The starting design is a 113-residue nanobody set against an antirestriction protein from Pseudomonadota. All structures and effects on binding described here are computed, not measured, and may be mistaken. Residues are numbered sequentially along each chain, not by an antibody scheme.

Target sequence: MSNINVETEYPIITVQRVEDDKRMDFLPSALGADYLYGERLIFSWLRELSNDYQGGYWHYYWLSNGAFYMAPDISSKLRLVWANNFFDGEMSADAAGIVATLYGLNHLSSITHSDMLIERYHGLCQHVGHHPESSLIWRAID

Starting nanobody: DVQLQASGGGSVQAGGSLRLSCVASQNLSDFYILGWYRQVPGSQRERVALIPGDLTLYAGSVEGRFTISRDNAKNSIYLQMNNLKPEDSAVYYCRAKDIWAYWGQGTQVTVSS

Co-folded model of the target and the binder:
Amino acid sequence: MSNINVETEYPIITVQRVEDDKRMDFLPSALGADYLYGERLIFSWLRELSNDYQGGYWHYYWLSNGAFYMAPDISSKLRLVWANNFFDGEMSADAAGIVATLYGLNHLSSITHSDMLIERYHGLCQHVGHHPESSLIWRAID
Amino acid sequence: DVQLQASGGGSVQAGGSLRLSCVASQNLSDFYILGWYRQVPGSQRERVALIPGDLTLYAGSVEGRFTISRDNAKNSIYLQMNNLKPEDSAVYYCRAKDIWAYWGQGTQVTVSS
């Protein structure tokens, strides 16, 4: 048994940020044919959920299970409020991006009925289960 | 597709107990969030207890008195309600959520003083 410097494999799902030279391919690959609308939905959901969000640059992330998410490049926490499920809380921009991506995938899936988007929603939820802010994310998307 | 059947409501005196049950038409492992909500006529539906992932979350008004649990073998979600108060009177709804949300039909709980 090799035990020196062996990392635990408790993160089952790895996150890889998409580099600048790969960004043009990301959204069509992640969201499919309706990717322009899908992107706008994700941005619109974060704008709806957070008065702190005023636009800006977003990072794109692939997950090793084939899912994805996007998150704004903001170093401060964002306050999210959603009256429909009584959520009011602060979270990192990474967590807020995951929330917005999940709402956007739900919304786009309801229109397109895409199995790919539904499966990617499921895959992102698996990542939420191991996220440091999982409790906040679960409450926000409930 | 997904059906949730809630039961176990009824009338009790304050201080009493009830156990609500909710049977799902498919495996509970298919859902990411399971929970119980309640609604008094004319008010918004409020969150009572949730099982998101491996966590349990409770409304402050019921913490210490209510316990949410699940039995995967029976596809069932439970809400054990102890030390009931008149303000707990409501229709109680179970909910299961994957990408979509599914609701049970509700079961009435009435707590008399």

The nanobody lies across a largely helical surface and surrounds the target's last residue, D142. Binder R47 in the framework and R95 in CDR3 form salt bridges to it, and Y37 adds a hydrogen bond. From CDR1, Y32 rests on target H122, C125 and W138, while I33 meets W138 and D142. From CDR2, P52 and L57 touch target W138 and R139, respectively. In CDR3, K97 hydrogen-bonds to target Y121, I99 nestles against N106, I118 and Y121, and W100 covers S109 and S110. All mutations are in the nanobody, and each trial is compared with the working design, the best so far.

## Trial 1: Y32L/L57M

Y32L/L57M is a poorer predicted binder than the starting design. Y32 hydrogen-bonds to the backbone of target H122, which leucine's side chain cannot do. The nanobody adopts another pose, with L32 against target N106 and Y121, and M57 on W138 instead of R139. Either mutation could drive the shift.

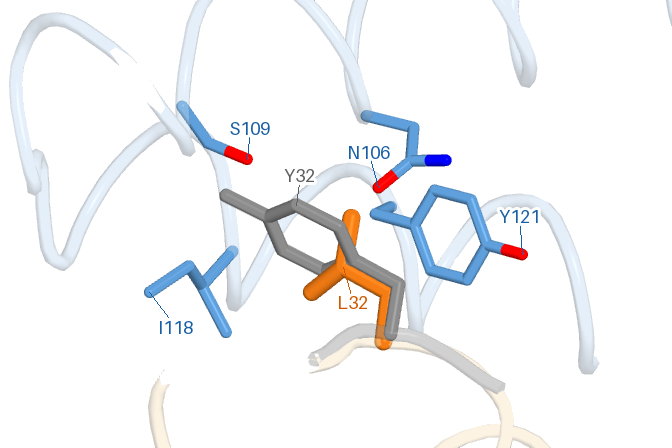
Y32L near target N106, S109, I118 and Y121, with the old binder laid onto the new pose (old side chain gray, new one orange, target residues blue). Here and below, any dashes link polar atoms that lie close in one sampled model; the text counts only contacts that most of the models share.

## Trial 2: S29F/I99V

With S29F/I99V, the nanobody is a far poorer predicted binder, and it cannot be placed reliably on the target. S29 in CDR1 has no lasting contact to lose. Valine may fill I99's site among target N106, I118 and Y121 less fully, but the new phenylalanine could also be responsible.

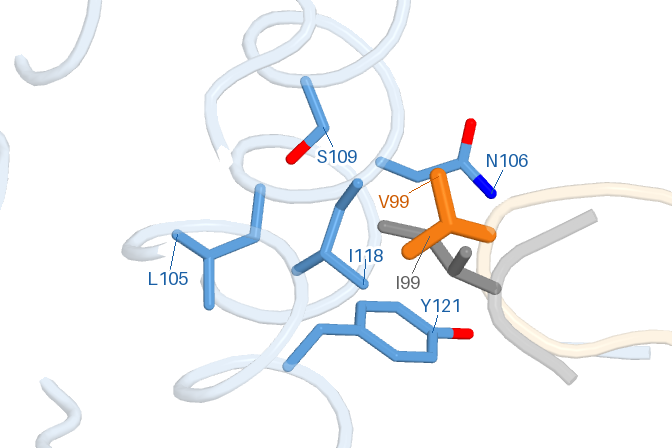
I99V with target L105, N106, S109, I118 and Y121.

## Trial 3: G53V/I99Q

G53V/I99Q gives a much poorer predicted binder, again with an uncertain placement. G53 in CDR2 only grazes target W138, and valine would restrict the backbone there. Glutamine brings a polar amide to I99's site beside target I118 and Y121. Both are plausible costs, and the trial does not separate them.

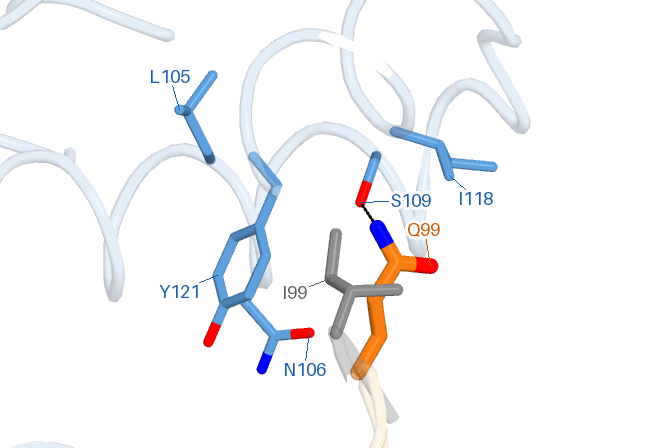
I99Q among target L105, N106, S109, I118 and Y121.

## Trial 4: I33F/P52R/D98L

The I33F/P52R/D98L variant is a far poorer predicted binder. In an altered pose, position 33 trades target W138 for I141 while keeping D142, and R52 still meets W138. Where D98 skims target Y121 and H122, L98 lies against N106 and hydrogen-bonds to it through its backbone. These larger side chains may not fit the original arrangement together.

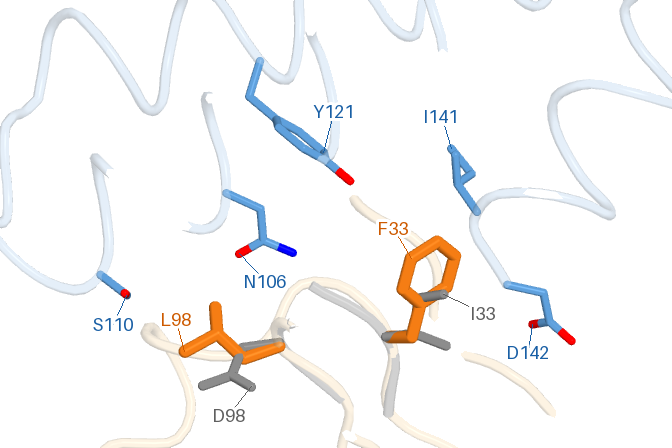
I33F/D98L with target N106, S110, Y121, I141 and D142, the old binder laid onto the new pose.

## Trial 5: P52K/R95N

Introducing P52K/R95N makes a much poorer predicted binder with no dependable pose. Neutral asparagine cannot reproduce the salt bridge from R95 to target D142. Lysine, meanwhile, replaces a compact proline on target W138 with a long, positive side chain near R139. Either could disrupt the interface.

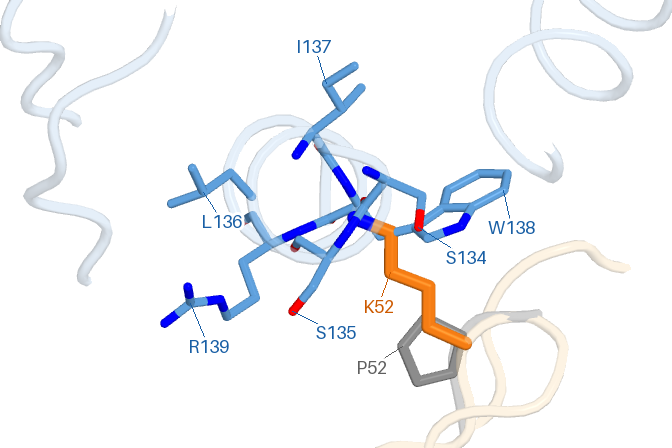
P52K beside target S134, S135, L136, I137, W138 and R139, the variant laid onto the earlier design's pose.

## Trial 6: S29L/Y32I/L55N

S29L/Y32I/L55N is a poorer predicted binder. I32 touches only target Y121, giving up tyrosine's hold on H122, C125 and W138. Position 29 still has no stable partner, and N55 in CDR2 loses leucine's faint contact with target S134 and S135. Elsewhere, binder I99 leaves target I118, W100 leaves S109 and L57 moves from R139 to W138, losses that a new contact between binder R45 and target F86 apparently does not offset.

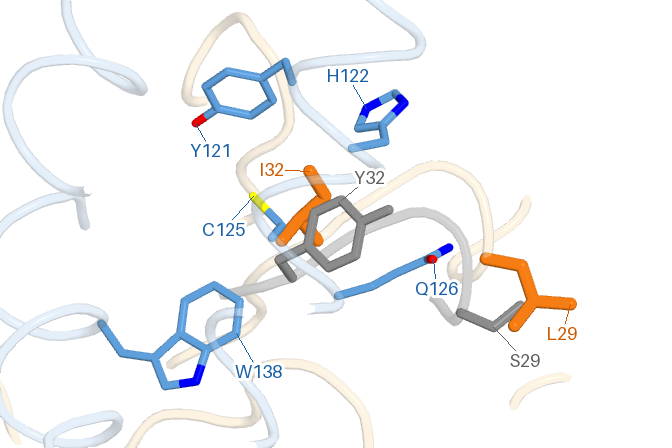
Y32I and S29L, with target Y121, H122, C125, Q126 and W138.

## Trial 7: I99Y

On its own, I99Y yields a far poorer predicted binder. The backbone hydrogen bond to target N106 survives, but the pose changes and the ring lies on H107 and S110, away from I118 and Y121. The site that holds isoleucine seems unable to accommodate tyrosine.

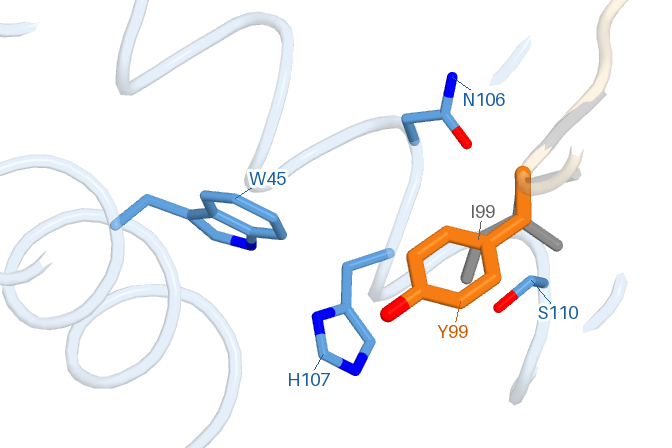
I99Y with target W45, N106, H107 and S110, the old binder laid onto the new pose.

## Trial 8: Y32I

Y32I alone is a poorer predicted binder. Isoleucine still reaches target H122, C125 and W138, but the hydrogen bond to the H122 backbone disappears, as does binder W100's contact with target S109. Hydrophobic contact is apparently not enough here, and tyrosine's broad ring, its hydroxyl or both seem to contribute.

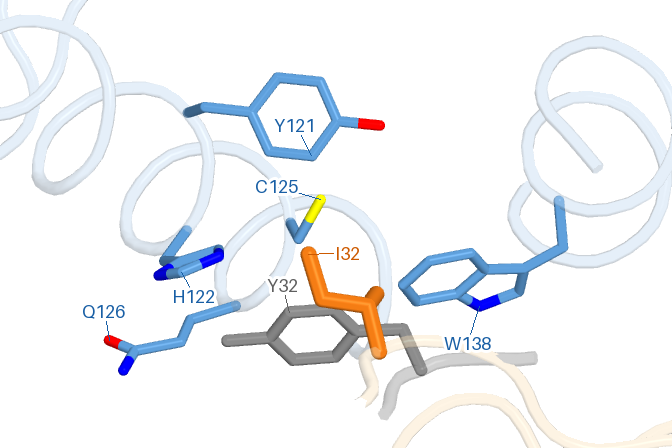
Y32I against target Y121, H122, C125, Q126 and W138.

## Trial 9: L57I

L57I produces a better predicted binder. Isoleucine keeps leucine's contact with target R139 and adds S135, while binder I33 now also reaches target I141. Since the two side chains are isomers, the gain probably comes from shape, with branching nearer the backbone suiting this helix surface. The mutation joins the working design.

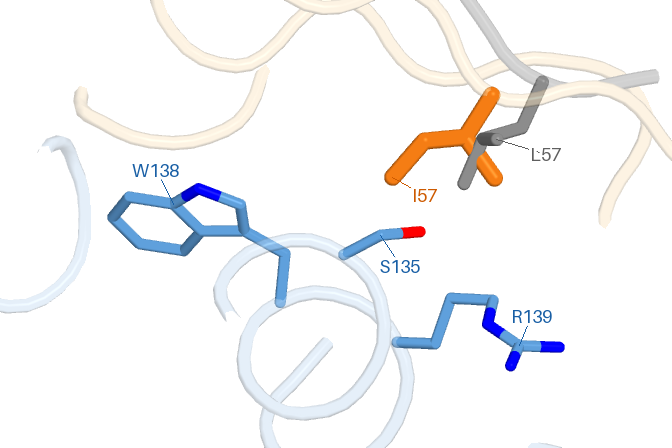
L57I beside target S135, W138 and R139.

## Trial 10: Y32L/L55I/I57L

Against the new working design, Y32L/L55I/I57L is a much poorer predicted binder. L32 touches target Y121, H122 and C125 but loses W138 and the hydrogen bond. I55 slips off target S135 to brush W138, and L57 retains S135 without R139. Binder D98 gains a hydrogen bond to target H122, while W100 loses S109. Reversing L57I probably explains part of the decline.

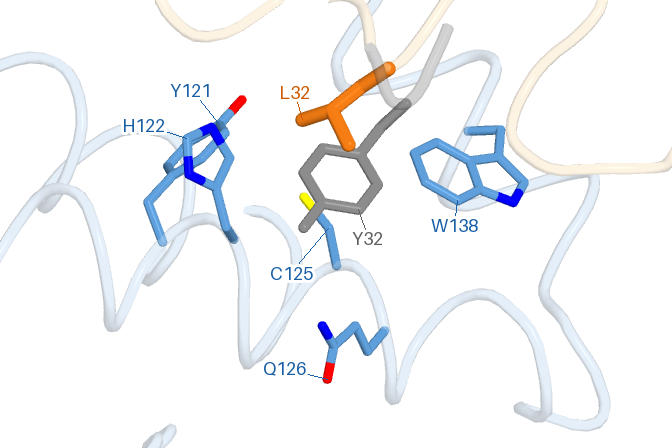
Y32L with target Y121, H122, C125, Q126 and W138.

## Trial 11: S29P/I99V

The pair S29P/I99V makes a poorer predicted binder. Position 29 stays clear of the target. V99 keeps target N106, I118 and Y121 but loses the backbone hydrogen bond to N106 and a contact with H122. Binder Y32 also withdraws from target H122 and C125, as F31 and D98 engage H122. The disturbance to CDR1 could stem from the proline or the shorter valine.

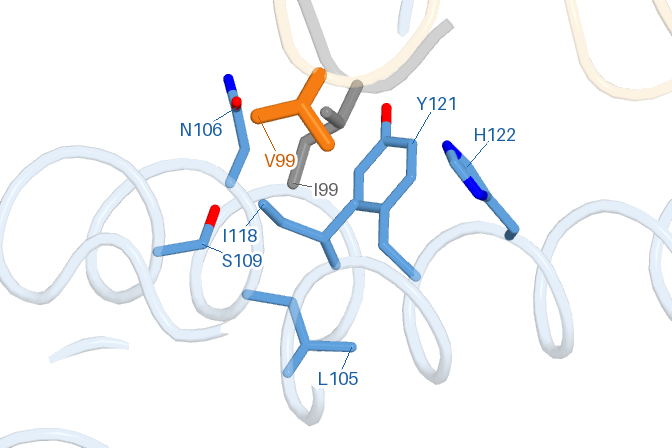
I99V amid target L105, N106, S109, I118, Y121 and H122.

## Trial 12: R95S/D98E/I99V

R95S/D98E/I99V is a far poorer predicted binder, and no trustworthy pose emerges. Serine removes R95's salt bridge to target D142, glutamate lengthens the acid beside target H122, and valine again shortens I99. The lost charge pair is a likely contributor, though it is not tested separately here.

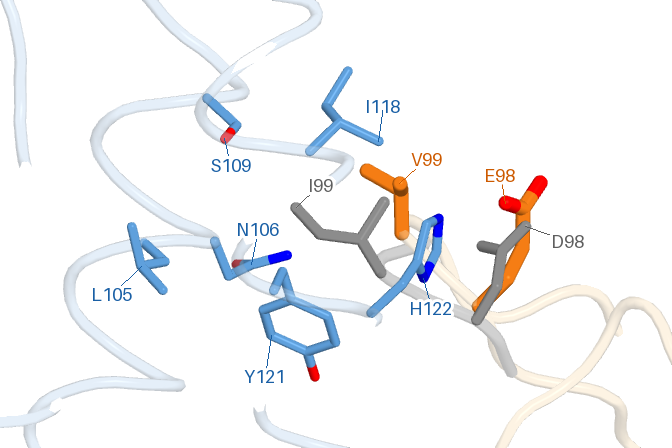
I99V and D98E with target L105, N106, S109, I118, Y121 and H122, the variant laid onto the earlier design's pose.

## Trial 13: P52A/D98S

With P52A/D98S, the nanobody is a better predicted binder. Alanine preserves proline's contact with target W138, while S98 only skims Y121 and H122, where aspartate rested on H122. Binder Y32 still hydrogen-bonds to target H122, though no longer to its backbone. The contacts do not explain the gain, and both mutations are carried forward.

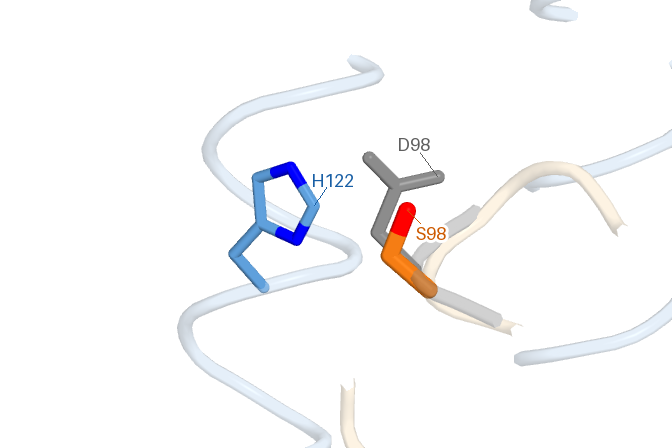
D98S next to target H122.

## Trial 14: Y32W/L55T/W100K

Y32W/L55T/W100K gives a better predicted binder. W32 keeps a hydrogen bond to target H122, covers H122, C125 and W138, and extends to Q126. T55 sits more loosely by target S135 than leucine, and K100 gives up tryptophan's contacts with S109 and S110. The larger ring at 32, still able to donate a hydrogen bond, is a plausible source of the gain, but it is not isolated. All three mutations enter the working design.

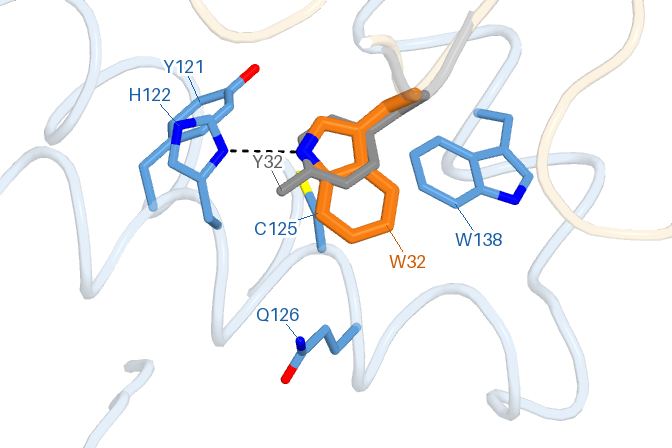
Y32W against target Y121, H122, C125, Q126 and W138.

## Trial 15: R95Y

The single mutation R95Y leaves a far poorer predicted binder. Tyrosine touches and hydrogen-bonds to target D142, but the salt bridge is gone, and binder K97 loses its hydrogen bond to target Y121. A neutral donor appears to be no substitute for arginine's charge.

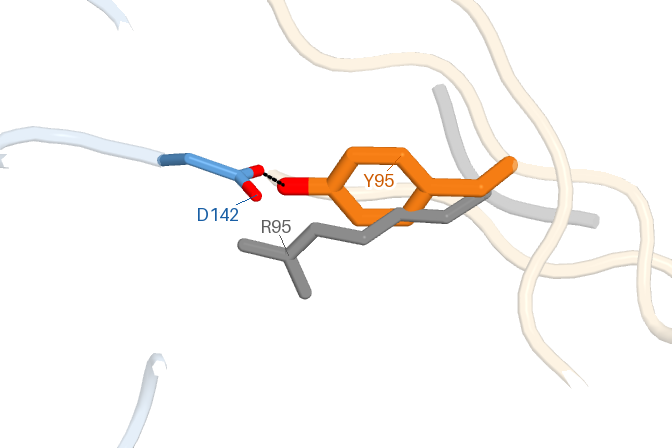
R95Y facing target D142.

## The final design

The best design is that of trial 14, carrying Y32W/P52A/L55T/L57I/D98S/W100K. It is a far better predicted binder than the start, with a confidently modelled interface.

Final nanobody: DVQLQASGGGSVQAGGSLRLSCVASQNLSDFWILGWYRQVPGSQRERVALIAGDTTIYAGSVEGRFTISRDNAKNSIYLQMNNLKPEDSAVYYCRAKSIKAYWGQGTQVTVSS

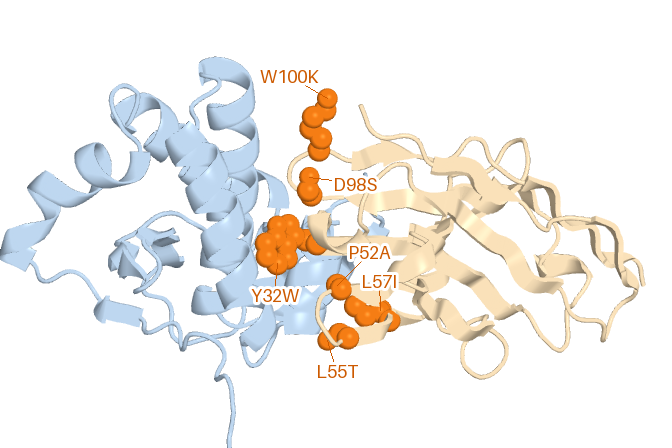
The final complex, with the target pale blue, the binder pale orange and side chains that differ from the start as orange spheres.

## What the target wants

The predictions favor positive charge around target D142, above all arginine at binder position 95, accompanied by R47, Y37 and K97, which are never varied. At 32 they favor an aromatic hydrogen-bond donor spanning target H122, C125 and W138. Isoleucine is preferred at 57, against target S135 and R139, and at 99, among N106, I118 and Y121. Small side chains at 52 and 98 are favored as a pair, while the contacts of L55 and W100 appear dispensable.

The predictions disfavor neutral replacements for R95, aliphatic residues at 32 and tyrosine at 99. Valine or glutamine at 99 and long basic residues at 52 also accompany poorer predicted binding, although only in combination with other mutations.